User: A lone tryptophan sits at one end of the binding site on the flagellar secretion chaperone FliS from Paenibacillus. What does this site want from a 63-residue minibinder?

Target: MEQRAQNHYMTTQVQTASPGELTLMLYNGCIKFVKLAKSSIEQAKPDDKHQHIVRAQNIIEELQVTLNMEYDISKNLFSLYDYMLHLLNQSDMRKDVEPLIECLGLLTGLRDTWGEAVKEVKLNNKVSI

Starting binder: MTAEELLENIPAEPIKRRFKEGMRKFLGNDEDVSEEEMAEFLEELEKDDELSDKYLDVFLERN

A model of the two together, with the target as the first chain:
Amino acid sequence: MEQRAQNHYMTTQVQTASPGELTLMLYNGCIKFVKLAKSSIEQAKPDDKHQHIVRAQNIIEELQVTLNMEYDISKNLFSLYDYMLHLLNQSDMRKDVEPLIECLGLLTGLRDTWGEAVKEVKLNNKVSI
Amino acid sequence: MTAEELLENIPAEPIKRRFKEGMRKFLGNDEDVSEEEMAEFLEELEKDDELSDKYLDVFLERN
Repeated sequence: MEQRAQNHYMTTQVQTASPGELTLMLYNGCIKFVKLAKSSIEQAKPDDKHQHIVRAQNIIEELQVTLNMEYDISKNLFSLYDYMLHLLNQSDMRKDVEPLIECLGLLTGLRDTWGEAVKEVKLNNKVSI
Repeated sequence: MTAEELLENIPAEPIKRRFKEGMRKFLGNDEDVSEEEMAEFLEELEKDDELSDKYLDVFLERN
């Protein structure tokens, strides 16, 4: 009966979520919305396509405003995000999947890089302890 | 720049505040969200695509 006590989640040993892990979640969500936009174009559903593109753009804008602009890499990321916003606009205006395919490639590369960084930090914590 | 430095320094601390604001809206609760609650919720989002979609709509404020 008392098996539903919080015993289960106390054994996870999950660390607090870092800003980097939250960034990774946003990349995954953005990838999903861009894929949905691509599918909507392929199914000739322009209202759904627009909705998904706006969702993706809002994620990218959030990624931009949360950058620590004191670092040169952040300035490079900001410019890359601007280019991705441009690609999404082009796809939205033209009902064209090709800009989405390029945007997906960029998003996937970013997600993989951040995922490797998260994985490396978690491994270092386990080894240290 | 190390992976740890990348993860902690490039995304600013406001992303946590923003995520917790989204959680308060999504759960209908004005209480502070603890770091543990945030981490647990993030794990649930990773497992459940439908939940993640619904949360992101609230997080992005356009509903």

Expert: All structures and outcomes here are predictions, not experimental findings. The binder's first helix and the loop after it lie against target Trp114, while its other helices cover target Leu22, Met25 and Glu62. Each variant is built on the running best, initially the starting binder, and compared with it.

User: Binder Lys16, in helix 2, rests on target Ser18, Pro19 and Leu22. What does K16E do?

Expert: It is computed to be unfavorable. Glutamate reaches only Leu22, perhaps because it offers less hydrocarbon for packing than lysine.

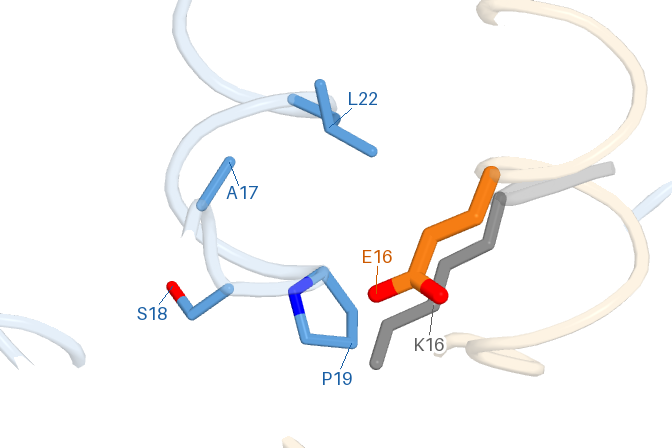
K16E beside target Ser18, Pro19 and Leu22, with the old side chain gray, the new one orange and target residues blue. Each close-up shows one of several predicted models, with close polar atoms joined by dashes; a bond that most other predictions lack is treated as absent in the text.

User: What about K16L with I10E? The binder's loop residue Ile10 touches target Tyr71, Ile73 and Trp114 and shares a backbone hydrogen bond with Asn68.

Expert: This pair is computed to be strongly unfavorable, and no reliable pose emerges. A charge against those nonpolar side chains may be costly, though neither mutation is isolated.

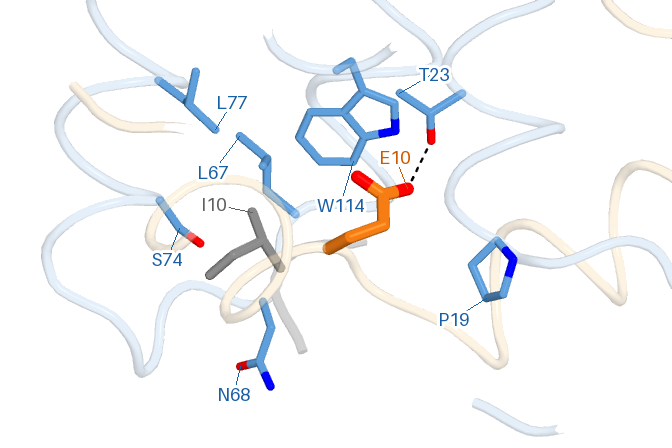
I10E near target Asn68, Leu77 and Trp114.

User: And L7H, E40W and R62L? In helix 1, Leu7 hydrogen-bonds to target Gly20 through the backbone and contacts Trp114, Ala117, Val118 and Val121. Binder Glu40 has no steady partner, and Arg62 grazes target Asn58.

Expert: Together they are computed to be unfavorable. Of leucine's partners, His7 keeps only Val121, and the other new residues make no lasting contact. Lost packing may contribute.

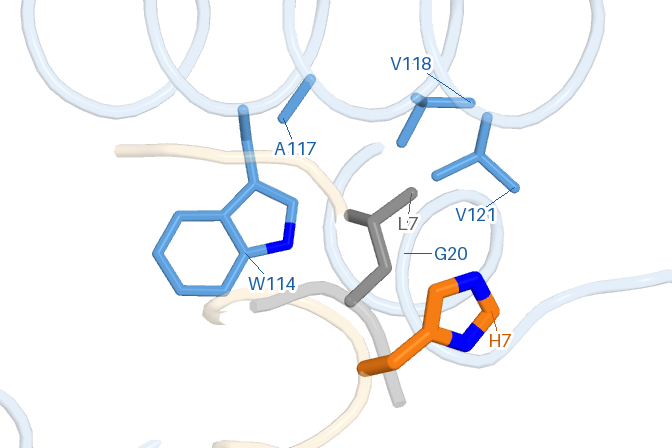
L7H near target Trp114, Ala117 and Val121.

User: In helix 3, Glu35 touches target Thr16, while Asp53 and Asp57 in helix 4 form salt bridges with target Lys32 and Arg55. How do E35I, D53Y and D57W fare?

Expert: The variant is computed to be highly unfavorable, with no dependable placement. Aromatic rings cannot form those salt bridges, a plausible cause.

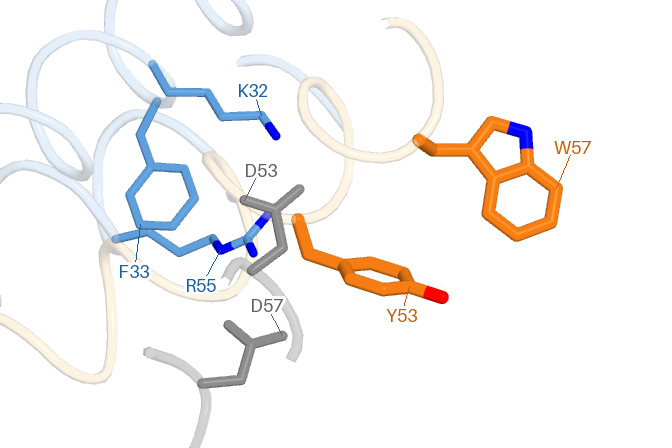
D53Y and D57W laid onto the earlier pose, with target Lys32, Phe33 and Arg55.

User: What of A3M, Y55D and F59L? Ala3 in helix 1 meets target Ala117 and Glu120. In helix 4, Tyr55 brushes target Met25, and Phe59 lies on target Leu26 and Glu62.

Expert: These are computed to be very unfavorable, leaving the pose uncertain. Crowding at position 3 or charge near target Met25 could be responsible.

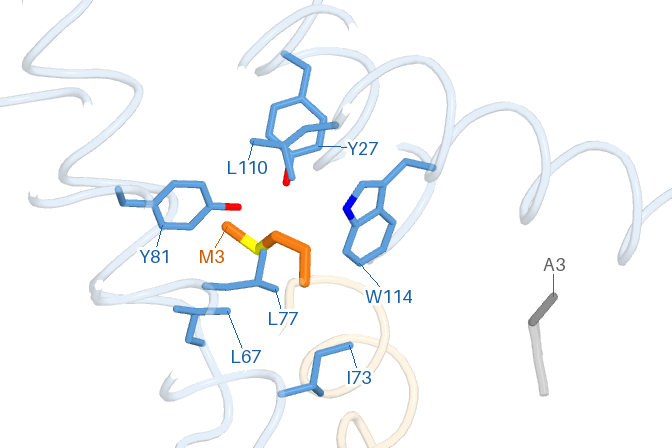
A3M overlaid on the earlier pose, with target Ile73, Leu77 and Trp114.

User: Binder Leu6 and Ile10 both touch target Trp114, and Glu13 in helix 2 skims target Pro19. What happens with L6H, I10L and E13L?

Expert: The combination is computed to be unfavorable. Without a trustworthy pose, disturbed packing around the tryptophan is only a guess.

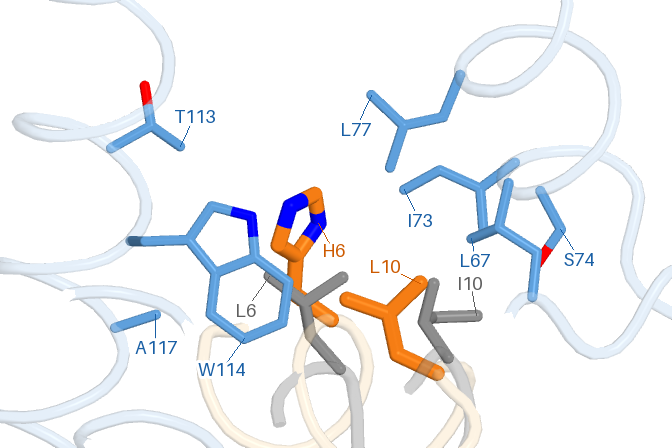
I10L and L6H near target Ile73, Leu77 and Trp114.

User: How about E8I, F19E and L60V? Glu8 in helix 1 grazes target Ser18 and Pro19, Phe19 in helix 2 covers target Leu22 and Met25, and Leu60 in helix 4 meets target Asn58 and Ile59.

Expert: That set is computed to be strongly unfavorable, and its placement is unresolved. Putting a carboxylate on the greasy patch under binder Phe19 is a likely contributor.

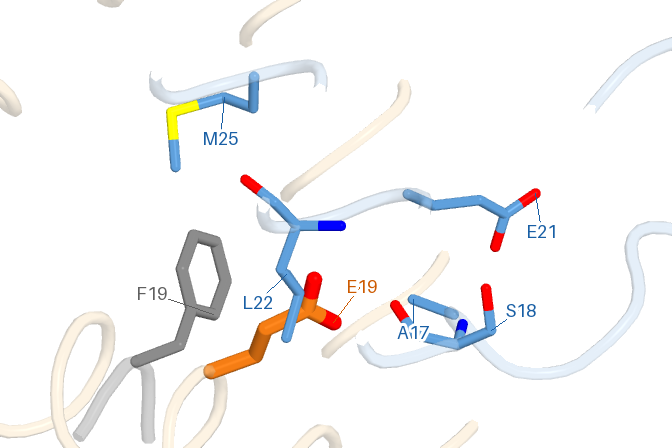
F19E superimposed on the earlier pose, with target Glu21, Leu22 and Met25.

User: In helix 2, Pro14 has no steady contact, and Arg18 forms a salt bridge with target Glu62. What do P14R and R18H do?

Expert: They are computed to be favorable, and both enter the running best. Arg14 takes over the salt bridge, while His18 hydrogen-bonds to the same glutamate. Sitting about a helical turn apart, they probably suit a carboxylate that can accept several partners.

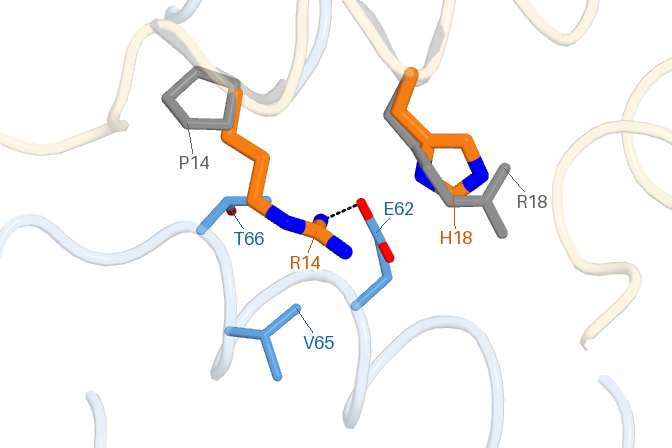
P14R and R18H with target Glu62, Val65 and Thr66.

User: And L7R with L56Y? Binder Leu7 sits between target Gly20 and the Trp114 helix, and Leu56 in helix 4 touches target Phe33.

Expert: The result is computed to be highly unfavorable. Arg7 lies along target Ala117, Glu120 and Val121. Tyr56 hydrogen-bonds to the backbone of target Met25 and adds Gly29 and Ile59. However, binder Asn9 and Ile10 lose their hydrogen bonds to target Asn68, which may outweigh those gains.

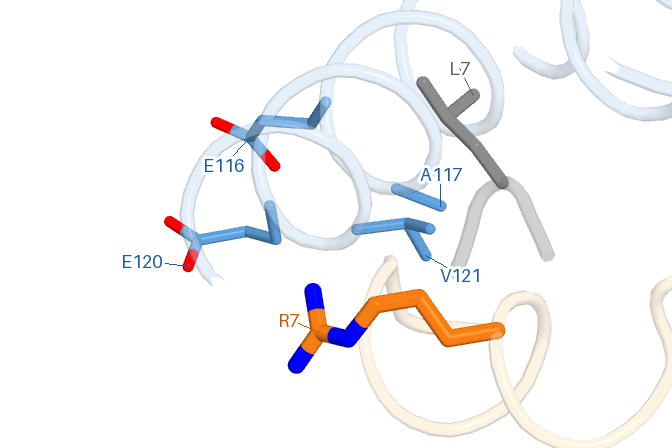
L7R near target Ala117, Glu120 and Val121, with the old binder laid onto the new pose.

User: What about E4S, I10T and D49Y? Binder Ile10 nestles against target Tyr71, Ile73 and Trp114. Glu4 in helix 1 and Asp49 in helix 4 only brush target Val121 and Lys32, respectively.

Expert: This variant is computed to be very unfavorable and has no convincing pose. Threonine keeps isoleucine's branching but may be too small and polar for that spot.

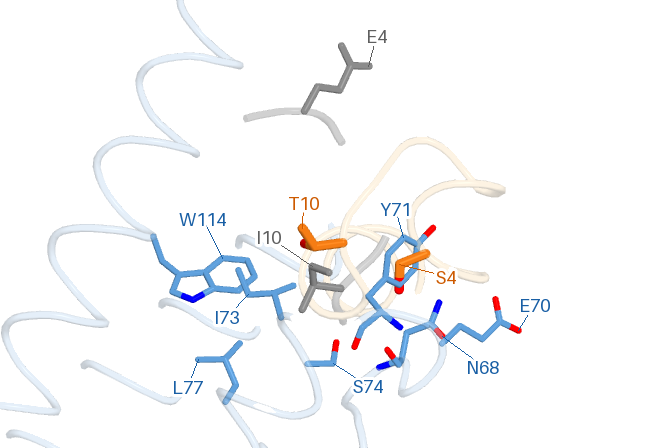
I10T and E4S laid onto the earlier pose, with target Tyr71, Ile73 and Trp114.

User: Take L7F, F19R and R62I. Binder Leu7 contacts the target's Trp114 helix, Phe19 covers target Leu22 and Met25, and Arg62, near the binder's end, skims target Asn58 and Glu61.

Expert: They are computed to be strongly unfavorable, with no clear arrangement. As with F19E, charge on a hydrophobic patch is a suspect, though never tested alone.

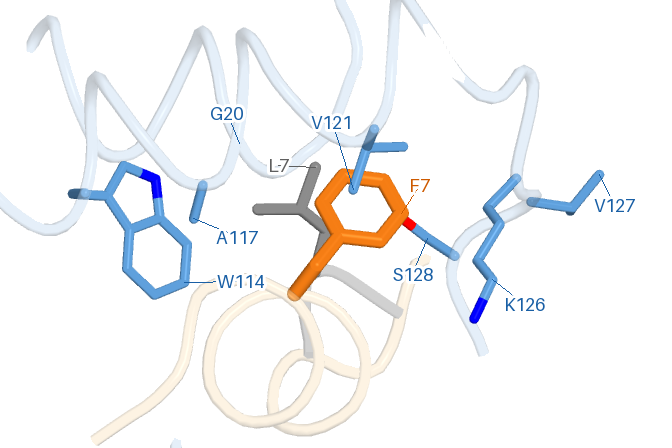
L7F near target Gly20, Trp114 and Val121.

User: What does L56W do by itself, where leucine touches target Phe33?

Expert: It is computed to be unfavorable. The indole spreads over target Met25, Leu26, Gly29, Phe33 and Ile59. The contacts don't explain the result, but they show that wider coverage need not help.

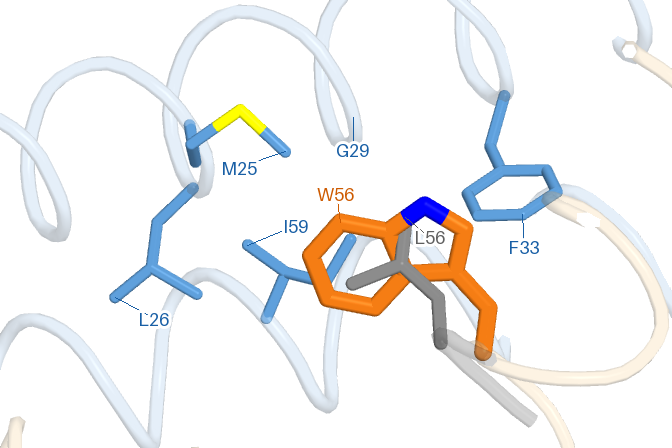
L56W among target Met25, Leu26, Gly29, Phe33 and Ile59.

User: At the end of helix 1, Asn9 hydrogen-bonds through its backbone to target Asn68 and leans on Tyr71. How does N9S fare?

Expert: This mutation is computed to be highly unfavorable. Ser9 pairs with the backbone of target Asn68, while binder Ile10 loses that pairing and its contact with target Tyr71. The loop seems to shift without enough compensation.

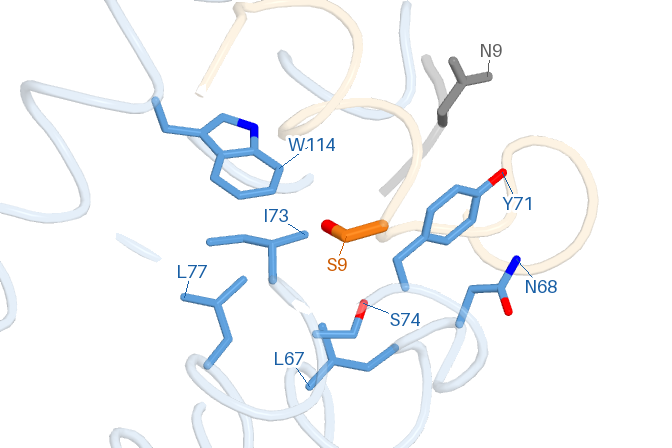
N9S near target Asn68, Tyr71 and Ser74, with the old binder overlaid on the new pose.

User: And E40R with L60K? Glu40 in helix 3 has no stable partner, and binder Leu60 rests on target Asn58 and Ile59.

Expert: The pair is computed to be very unfavorable. The binder sits differently, with Lys60 against target Glu62 and Arg40 making no steady contact. Losing a nonpolar partner for target Ile59 may unseat helix 4.

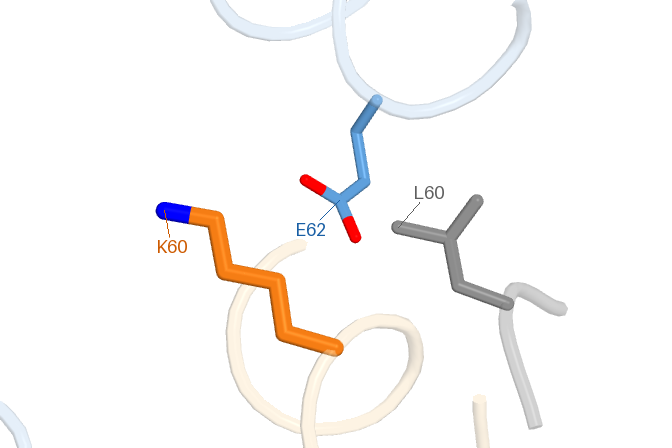
L60K beside target Glu62, with the old binder laid onto the new pose.

User: What of I10W and E43F? Binder Ile10 adjoins target Trp114, and Glu43 in helix 3 grazes target Gln15.

Expert: Together they are computed to be strongly unfavorable. No reliable pose results, perhaps because tryptophan is too bulky for isoleucine's place.

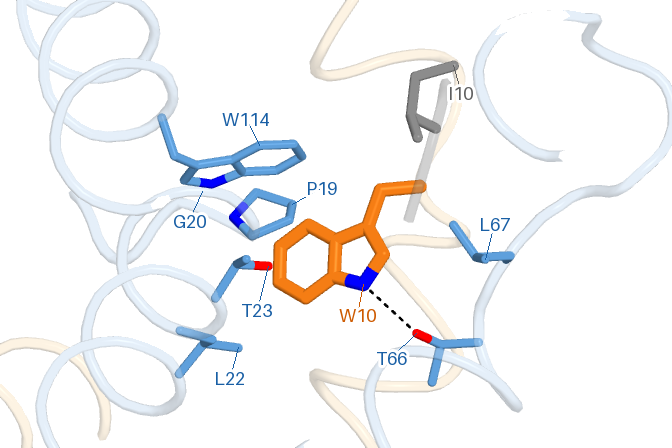
I10W near target Pro19, Thr23 and Trp114.

User: Binder Arg14 forms a salt bridge with target Glu62, and Leu42 in helix 3 contacts target Glu21, Leu22 and Met25. What follows from R14N and L42M?

Expert: The change is computed to be highly unfavorable. Asn14 merely brushes target Thr66, and Met42 lets go of target Met25. Either the lost charge pair or the thinner packing could matter.

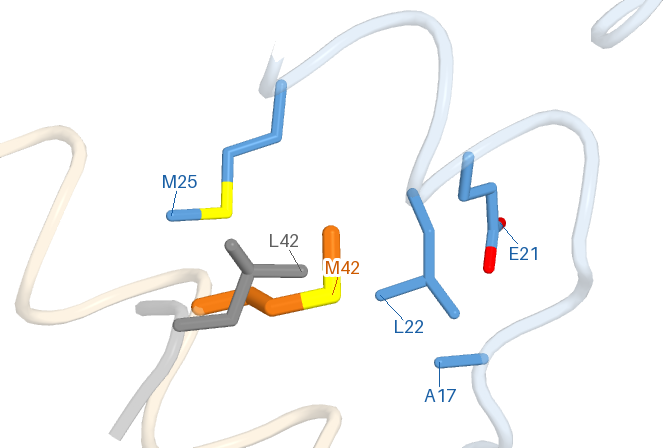
L42M near target Glu21, Leu22 and Met25.

User: How about F59M, where the helix 4 phenylalanine lies on target Leu26 and Glu62?

Expert: F59M is computed to be favorable and joins the running best. Met59 keeps only Glu62, but binder His18 now packs against that glutamate too, and Arg14 touches target Thr66 and hydrogen-bonds to the Leu67 backbone. A flexible side chain may let helix 2 settle closer.

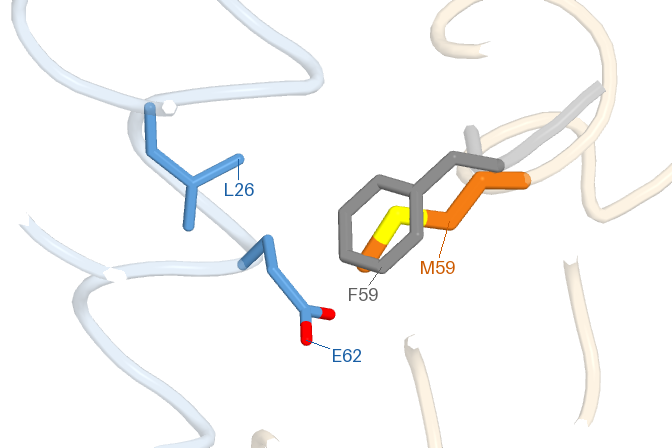
F59M with target Leu26 and Glu62.

User: And L7K with A12S? Binder Leu7 now touches target Trp114 and Ala117. Ala12 in helix 2 shares a backbone hydrogen bond with target Thr66 and contacts Asn68.

Expert: This is computed to be roughly neutral, so the running best stands. Lys7 only skims leucine's partners, Ser12 keeps the backbone bond, and binder Ile15 gains target Thr23 and Leu26. Gains may offset losses, so leucine at position 7 appears replaceable here.

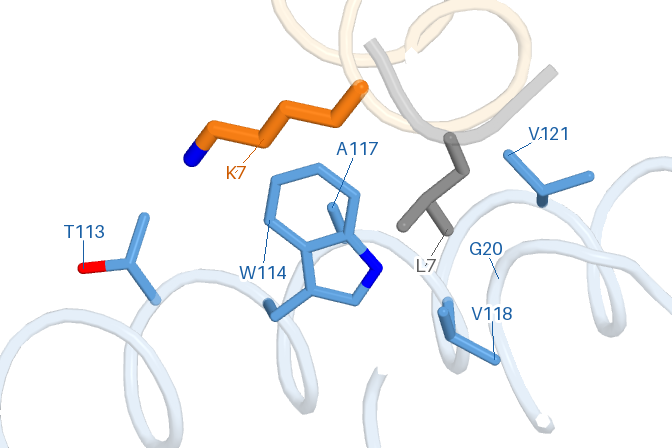
L7K near target Trp114, Ala117 and Val121.

User: What about N9S, P11D and D30G? Binder Asn9 engages target Asn68 and Tyr71. In the binder's loops, Pro11 rests on target Pro19 and Trp114, and Asp30 has no steady contact.

Expert: The trio is computed to be favorable and is carried forward. Ser9 makes backbone hydrogen bonds with target Asn68 and Ser74, and Asp11 pairs with the backbone of target Thr66, replacing the bonds from binder Ile10 and Ala12. Gly30 has no lasting partner. N9S alone is strongly unfavorable in the earlier background, so context seems decisive. Removing proline frees a backbone NH and may let the shifted loop fit, though no variant isolates this.

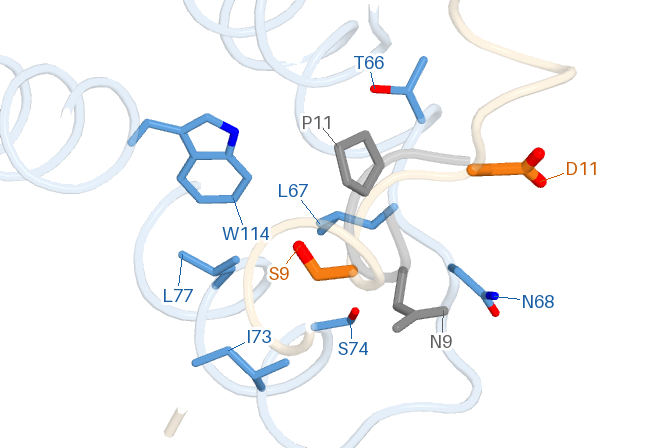
N9S and P11D near target Thr66, Asn68 and Ser74, with the old binder laid onto the new pose.

User: Which design is best overall?

Expert: The one carrying N9S, P11D, P14R, R18H, D30G and F59M. It is computed to be far more favorable than the start, with a confidently predicted interface.

Final binder: MTAEELLESIDAERIKRHFKEGMRKFLGNGEDVSEEEMAEFLEELEKDDELSDKYLDVMLERN

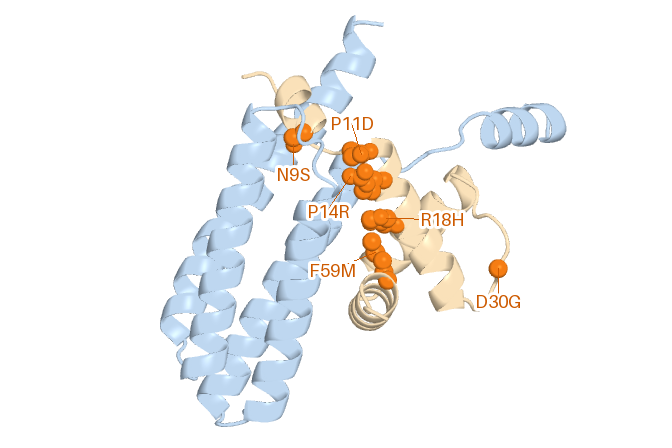
The whole final complex, with the target pale blue, the binder pale orange and side chains that differ from the start as orange spheres.

User: So what does this target want?

Expert: The predictions favor nonpolar cover on two patches. Binder Leu6, Leu7 and Ile10 surround target Trp114, while binder Ile15, Phe19, Leu42 and Leu56 cover the stretch from target Pro19 through Leu22 and Met25 to Phe33. Every variant replacing Ile10 fares worse, though always alongside other mutations.

For the polar parts, they favor a backbone at binder positions 9 and 11 that can pair with target Asn68 and Thr66. Nearby they favor hydrogen-bond donors, with binder His18 on target Glu62 and Arg14 ending up on the backbone of target Val65. In helix 4, the preferred pattern is acids at 53 and 57 facing target Lys32 and Arg55, flexible methionine at 59 and leucine at 60.

They argue against glutamate at binder position 16, large aromatics at 56 and, less certainly, charges at 10, 19 or 60. Mutations around the first loop are best judged together, since one that is unfavorable alone can belong to a favorable combination.